Designing a minibinder against a nuclear transport factor 2 family protein

The target is a nuclear transport factor 2 family protein from an uncultured Pseudoteredinibacter species, or possibly one domain of it. Its site centers on an exposed helix, flanked by loops and a second helical patch.

Target sequence: MSYLDTVQALIEDWKRKDLDAVANYVTDDLVYFYAAGQAPINGKKAFRAFLETIKEHQQQPAWRIKRSAESVNTLFVEGVDDYVNPAGHHIQTPYVGIYEFRDGKISAWRDYFDFELLKKMETGEAPNEHYQALVKA

The 79-residue starting binder: SEEEYNALRESYREPIERLKEHVRKVNAKRDDDDLDPLTPESVDNLFRAILRMYVNGIISEETLEKQIKALEKFILSQR

This is the structural model for those sequences.
């Protein structure tokens, strides 16, 4: 299985809310930077707990990869994190994901996105014209 | 703001410390080969993630309460 195939399979398991399957794609010693500037989540069990906290917030997930590149043990992804929040707002966050692999599992995971843009979308602000080009499939 | 985050964090001090103590008790009984246990630091970082999302306006108060409840339930289910 390629690195891209692994992350795509992870996305499909997330869409099914199979949190144990999602957690099984990562190493026991995972370092997960869910947002730059925040202390990371360390370890598979902590990652599994983190998934539990967000699963009900991210409804109808349509998370997708637009393109990717690889270097040695690393997958670089440009994609869109796509869901509906409990208030009914549609979130489509363009993001870059970086996934480092060891023994076929993700050992480090870094998410990069515009935090202020996410905040605005969470409160109901629609994407502007400059934003929509980044979130179209 | 940092002030808002610190005040919110303090209001959750009791459940944070209760969950950290639970994790310490689970870890103290463990004699298996678990190389990745939940730790008191895990609890701190998980609460930080949720509380930061609320202070930054990403999640509502209702969502905050649900996420904390889900975290508490998950951590307390660990043996």
């Amino acid at each position: 299985m390629s690195y891209l195939d692994t992350v795509q399979a992870l996305i499909e398991d997330w869409k099914r809310k199979d949190l144990d399957a999602v957690a099984n794609y990562v190493t026991d010693d995972l370092v997960y930077f869910y947002a730059a500037g925040q202390a990371p989540i360390n370890g598979k069990k902590a990652f599994r707990a983190f998934l539990e906290t967000i699963k009900e917030h991210q409804q109808q997930p349509a998370w997708r990869i637009k393109r990717s590149a690889e270097s040695v043990n690393t997958l670089f992804v440009e994609g869109v994190d796509d869901y509906v929040n409990p208030a009914g707002h549609h979130i489509q966050t363009p993001y870059v994901g970086i996934y480092e692999f060891r023994d076929g599992k993700i050992s480090a995971w870094r998410d990069y996105f515009d935090f202020e843009l996410l905040k605005k979308m969470e409160t109901g602000e629609a994407p502007n014209e400059h934003y929509q080009a980044l979130v179209k499939a | 703001s940092e002030e808002e985050y610190n005040a919110l964090r303090e209001s959750y001090r009791e459940p944070i410390e209760r969950l950290k103590e639970h994790v310490r008790k689970v870890n103290a009984k463990r004699d298996d080969d678990d190389l990745d246990p939940l730790t008191p630091e895990s609890v701190d970082n998980l609460f930080r993630a949720i509380l930061r999302m609320y202070v930054n306006g990403i999640i509502s108060e209702e969502t905050l309460e649900k996420q904390i409840k889900a975290l508490e339930k998950f951590i307390l289910s660990q043996r």

The binder's second and third helices lie against the target's helix at K44 to H57. One binder loop meets target K45, and another reaches the patch around F115. Every structure here is a model, and computation rather than experiment decides whether binding goes up, goes down or holds. The starting design is the first lead.

Trial 1. With L to M at position 38 and N to L at position 56, the design ranks about level with the current lead. The loop methionine keeps leucine's contact with target K45 but loses A46. At the end of the second helix, L56 rests on target F115 just as asparagine does, so the extra hydrophobicity finds no new partner. Neither replacement is kept.

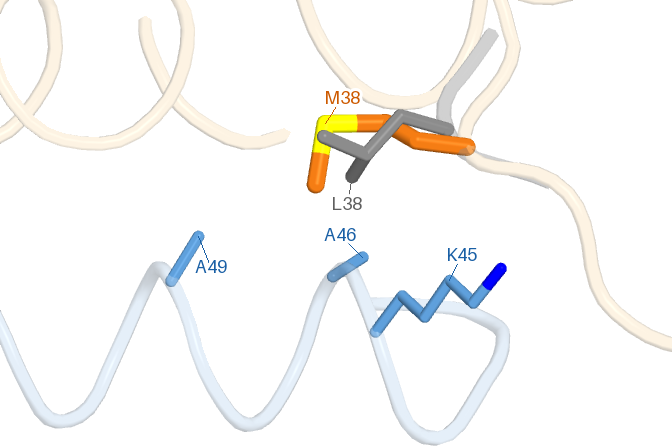
Binder L to M at position 38 beside target K45, A46 and A49, with the old side chain gray, the new one orange and target residues blue. Each close-up shows one of several predicted models, with close polar atoms joined by dashes; some don't hold up in repeat predictions, and the text doesn't count them.

Trial 2. Replacing N with W at position 56 and I with D at position 58 is predicted to weaken binding. The tryptophan keeps target F115 and adds Q38. The binder's loop isoleucine, however, nestles among target F115, L118, K119 and E122, and aspartate only grazes that patch. A short, charged side chain is probably a poor cover for it.

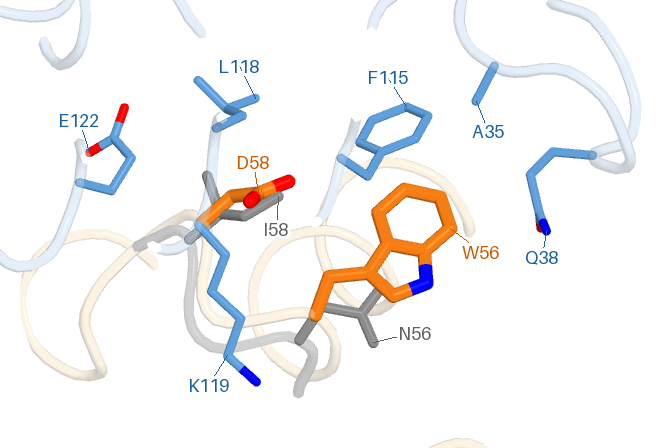
Binder N to W at position 56 and I to D at position 58, near target Q38, F115, L118, K119 and E122.

Trial 3. G to D at position 57, together with A to H at position 70, ranks far lower. Both add contact: the loop aspartate meets target K119, and the histidine on the third helix reaches target E56. These contacts do not explain the drop, and either replacement could be responsible.

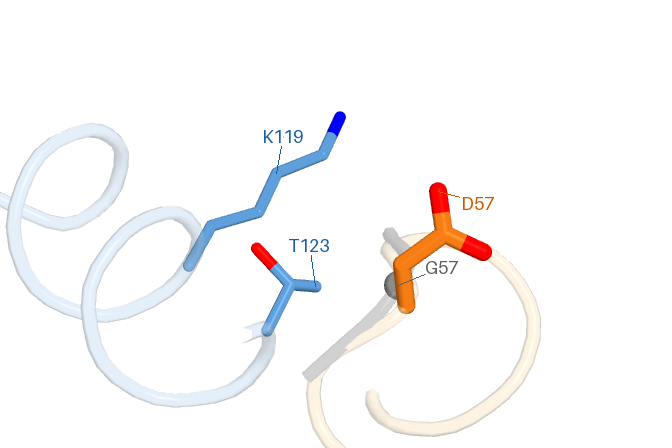
Binder G to D at position 57, beside target K119 and T123.

Trial 4. L to V at position 38 and I to H at position 50 are predicted to diminish binding. Valine loses target A46, but so does methionine in trial 1, at no evident cost. On the second helix, histidine keeps target T53, hydrogen-bonds to it and adds target F50. Burying a polar ring may cost more than that bond returns.

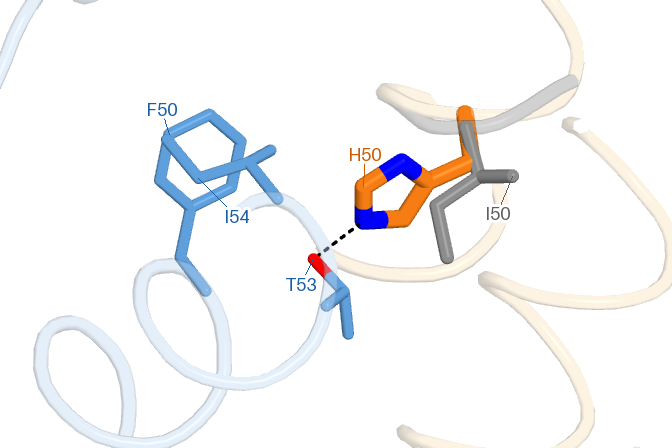
Binder I to H at position 50, with target F50, T53 and I54.

Trial 5. A design carrying A to M at position 49 and I to T at position 58 ranks lower. Methionine, on the second helix, touches the same target aromatics as alanine, Y34 and F50. The more polar threonine retains only L118 of the target patch. Binder N45 also loses its hydrogen bond, and L46 some packing, so crowding by methionine may contribute.

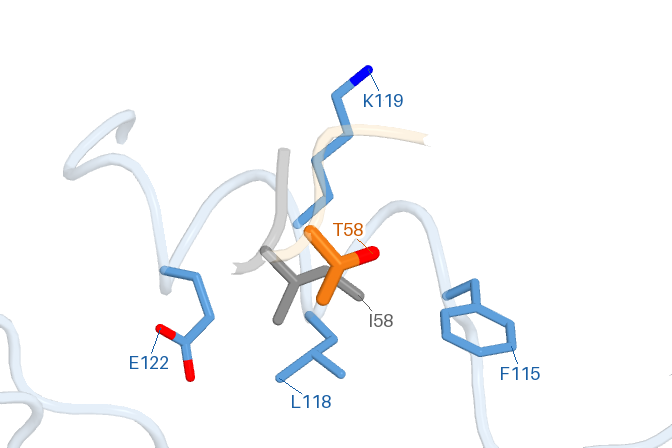
Binder I to T at position 58, facing target F115, L118, K119 and E122.

Trial 6. N to D at position 45 and G to Q at position 57 leave predicted binding essentially unchanged. Aspartate lacks the amide donor that bonds the second helix to the backbone of target P40. Meanwhile, the loop glutamine gains a hydrogen bond to target K119. The two may cancel, or both may matter little.

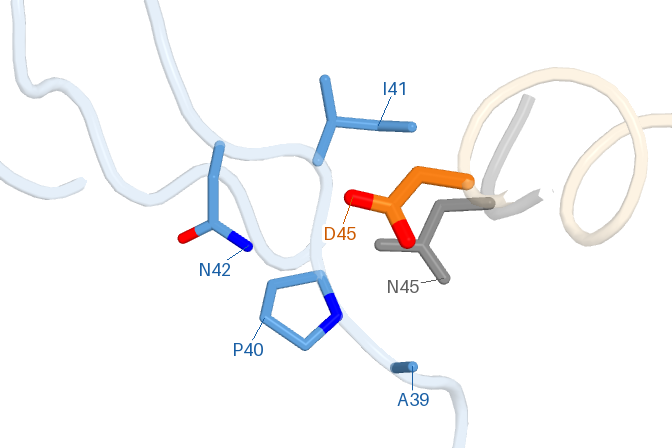
Binder N to D at position 45, alongside target A39, P40, I41 and N42.

Trial 7. The pairing of H to R at position 22 and A to K at position 70 is predicted to weaken binding. Position 22, on the first helix, has no lasting target contact either way. K70 forms a salt bridge with target E56, but exposed ion pairs often contribute little. Both larger residues tried at 70 appear in lower-ranked designs, hinting that alanine suits it.

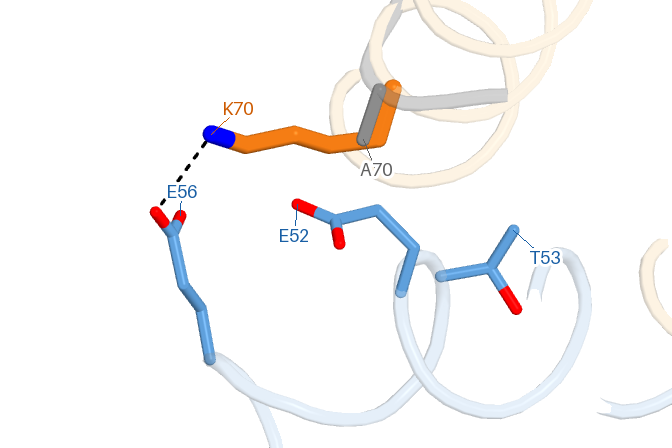
Binder A to K at position 70, near target E52, T53 and E56.

Trial 8. S to Y at position 42 plus I to S at position 50 ranks much lower. Both sit on the second helix. Tyrosine lies against target N42 and A46, which the original serine only brushes, while S50 nearly loses target T53. Binder N45 and L46 also release target P40 and I41, suggesting that the bulky ring displaces the helix.

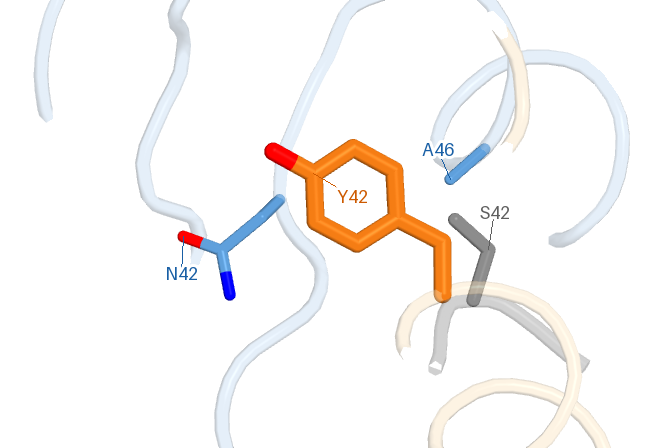
Binder S to Y at position 42, next to target N42 and A46.

Trial 9. Changing Q to N at position 67 and F to E at position 74, both on the third helix, is predicted to diminish binding. Asparagine preserves the packing and backbone hydrogen bond with target T53. Phenylalanine spans target R48, A49 and E52, whereas glutamate packs only against A49 and brings a negative charge close to E52. That makes position 74 the likelier cause.

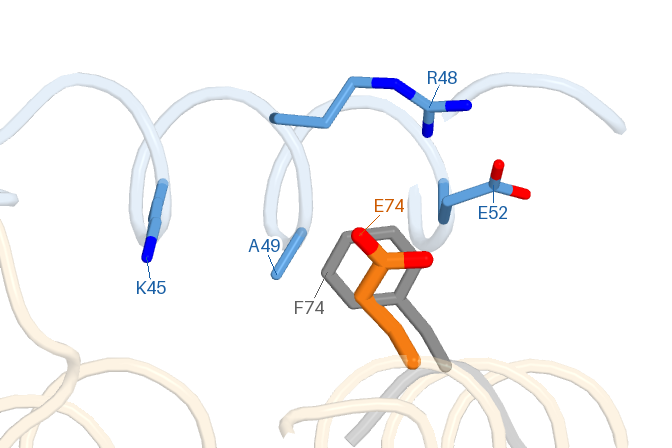
Binder F to E at position 74, with target K45, R48, A49 and E52.

Trial 10. Predicted binding weakens sharply with D to L at position 34 and L to Y at position 38. Leucine gives up the loop's salt bridge to target K45 and finds no substitute. Tyrosine hydrogen-bonds to the K45 backbone and trades target A46 for A49. The lost charge pair is a plausible cause, though the larger ring may share the blame.

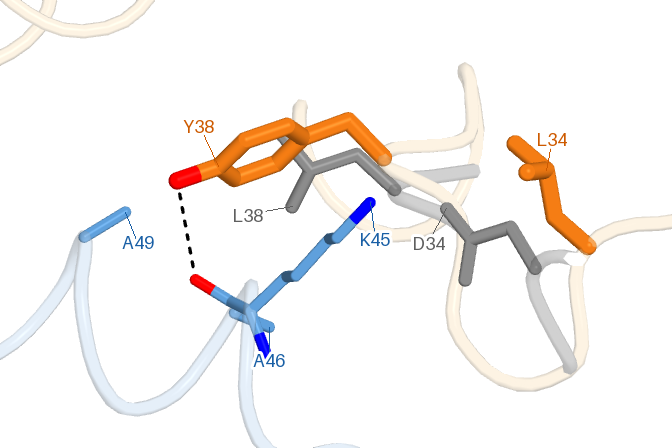
Binder D to L at position 34 and L to Y at position 38, around target K45, A46 and A49.

Trial 11. With N to K at position 56 and Q to R at position 67, the design ranks higher and becomes the current lead. Lysine stays on target F115. Arginine still lies against target T53 but loses glutamine's backbone hydrogen bond. A few other contacts disappear too, so the contacts offer no clear reason for the gain.

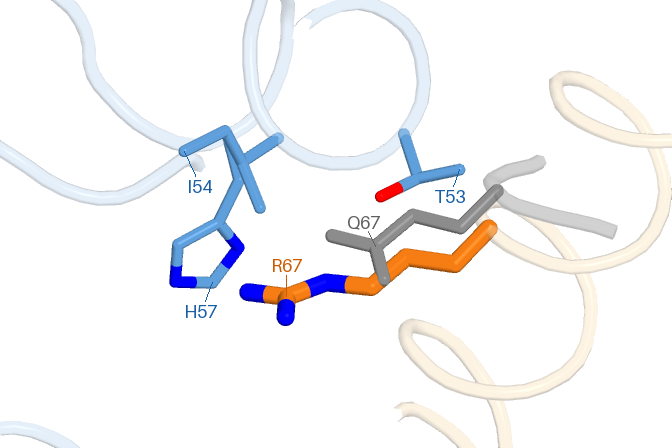
Binder Q to R at position 67, beside target T53, I54 and H57.

Trial 12. D to Q at position 36 and I to K at position 58 rank far lower than the new lead. The variant cannot be placed reliably on the target, so its contacts are unknown. In the lead, binder D36 hydrogen-bonds to the backbone of target K44 and K45, at the start of their helix, where a negative charge is generally welcome. Altering this and the hydrophobic I58 may loosen both loops at once.

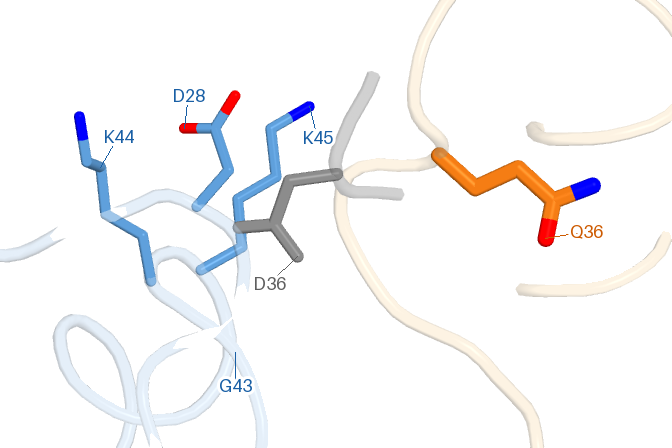
Binder D to Q at position 36, laid onto the earlier design's pose near target D28, G43, K44 and K45.

Trial 13. K to T at position 56 and I to V at position 58 rank about the same as the lead. Threonine leaves target F115, while valine sits against target L118, K119 and E122. Valine resembles threonine in shape but is wholly nonpolar, so comparison with trial 5 suggests that position 58 needs hydrophobicity more than length.

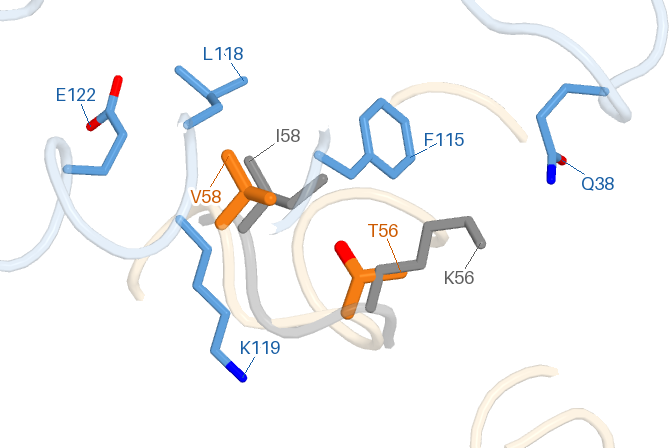
Binder K to T at position 56 and I to V at position 58, near target Q38, F115, L118, K119 and E122.

Trial 14. L to P at position 35 and K to N at position 56 make no clear difference to predicted binding. Loop position 35 only skims target D28 either way, and the restored asparagine has little contact with target F115. Since lysine seems dispensable, R67 probably accounts for the gain in trial 11.

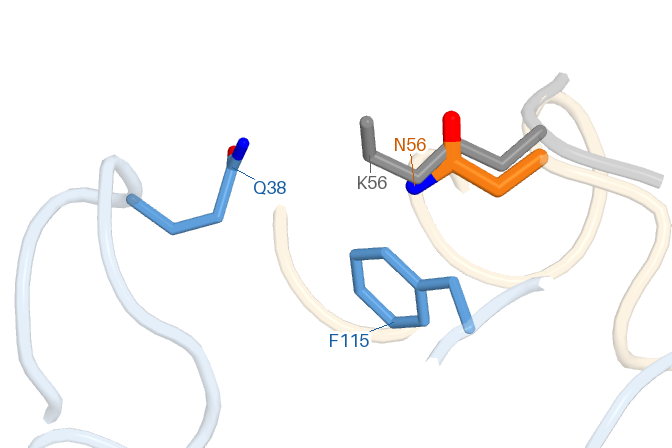
Binder K to N at position 56, with target Q38 and F115.

Trial 15. The rank holds steady with K to A at position 56 and I to V at position 58. Alanine withdraws from target F115, but binder M53 now touches it, and V58 covers target F115 and L118. The patch stays in nonpolar company, which may explain the tolerance. The lead remains that of trial 11.

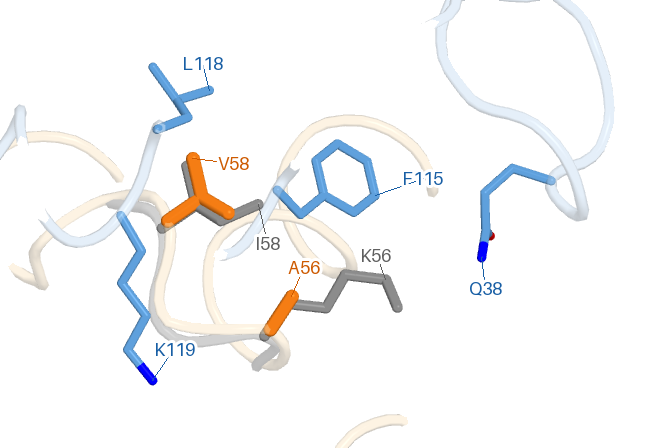
Binder K to A at position 56 and I to V at position 58, near target Q38, F115, L118 and K119.

Trial 16. R to V at position 52 and T to D at position 63 are predicted to strengthen binding, and both join the current lead. On the second helix, valine settles against target Q38, which arginine hardly reaches. On the third, aspartate only skirts target H57 and P86. Binder R48 gains a hydrogen bond to target Q38, N45 regains P40, and I58 regains E122. The second helix may be better seated, though neither replacement is tested alone.

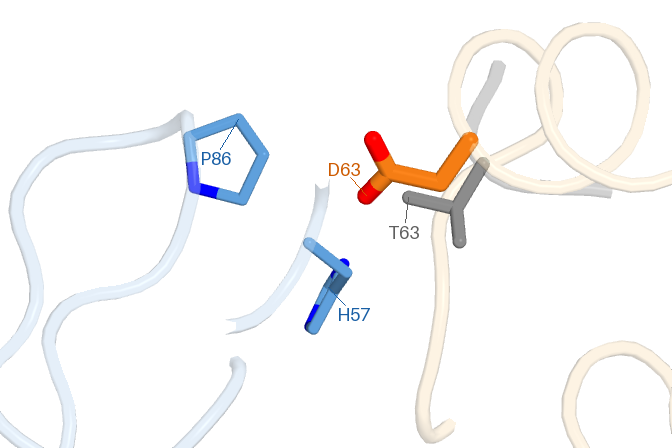
Binder T to D at position 63, near target H57 and P86.

Trial 17. I to A at position 50 and V to I at position 52 leave the ranking about where it is, and are not kept. Isoleucine maintains the contact with target Q38, while alanine loses target T53. A large side chain at 50 thus seems optional, and the drops in trials 4 and 8 may reflect polarity there or the accompanying replacements.

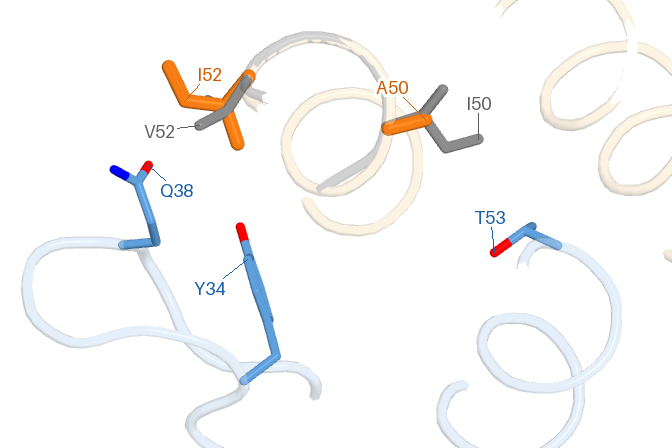
Binder I to A at position 50 and V to I at position 52, with target Y34, Q38 and T53.

The best design is the lead from trial 16. It carries V52, K56, D63 and R67, and ranks far higher than the start, with a confidently predicted interface.

Final sequence: SEEEYNALRESYREPIERLKEHVRKVNAKRDDDDLDPLTPESVDNLFRAILVMYVKGIISEEDLEKRIKALEKFILSQR

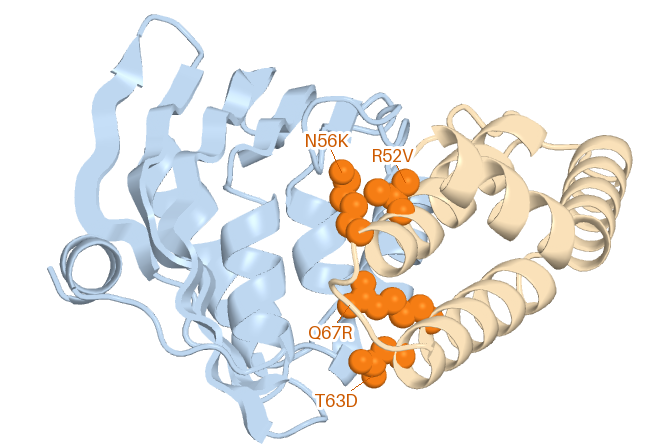
The final complex, with the target pale blue, the binder pale orange and side chains that differ from the start as orange spheres.

So what does this target want? The predictions favor acidic residues at binder positions 34 and 36, facing target K45 and the start of its helix, with leucine or methionine at 38. They favor a nonpolar core, with binder L46 and a small A49 against target F50, and F74 across target R48, A49 and E52. Position 58 does best with isoleucine or valine on the patch around target L118. The higher-ranked designs also have arginine at 67, which ends up against target T53 and H57, and a branched hydrophobic residue at 52 beside target Q38, with D63 accompanying it. Position 56 is permissive.

Because replacements come in pairs, the warnings are inferences: avoid polar or charged residues at 50 and 58, an acid at 74, added bulk at 42, 49 and 70, and removal of the aspartates at 34 and 36.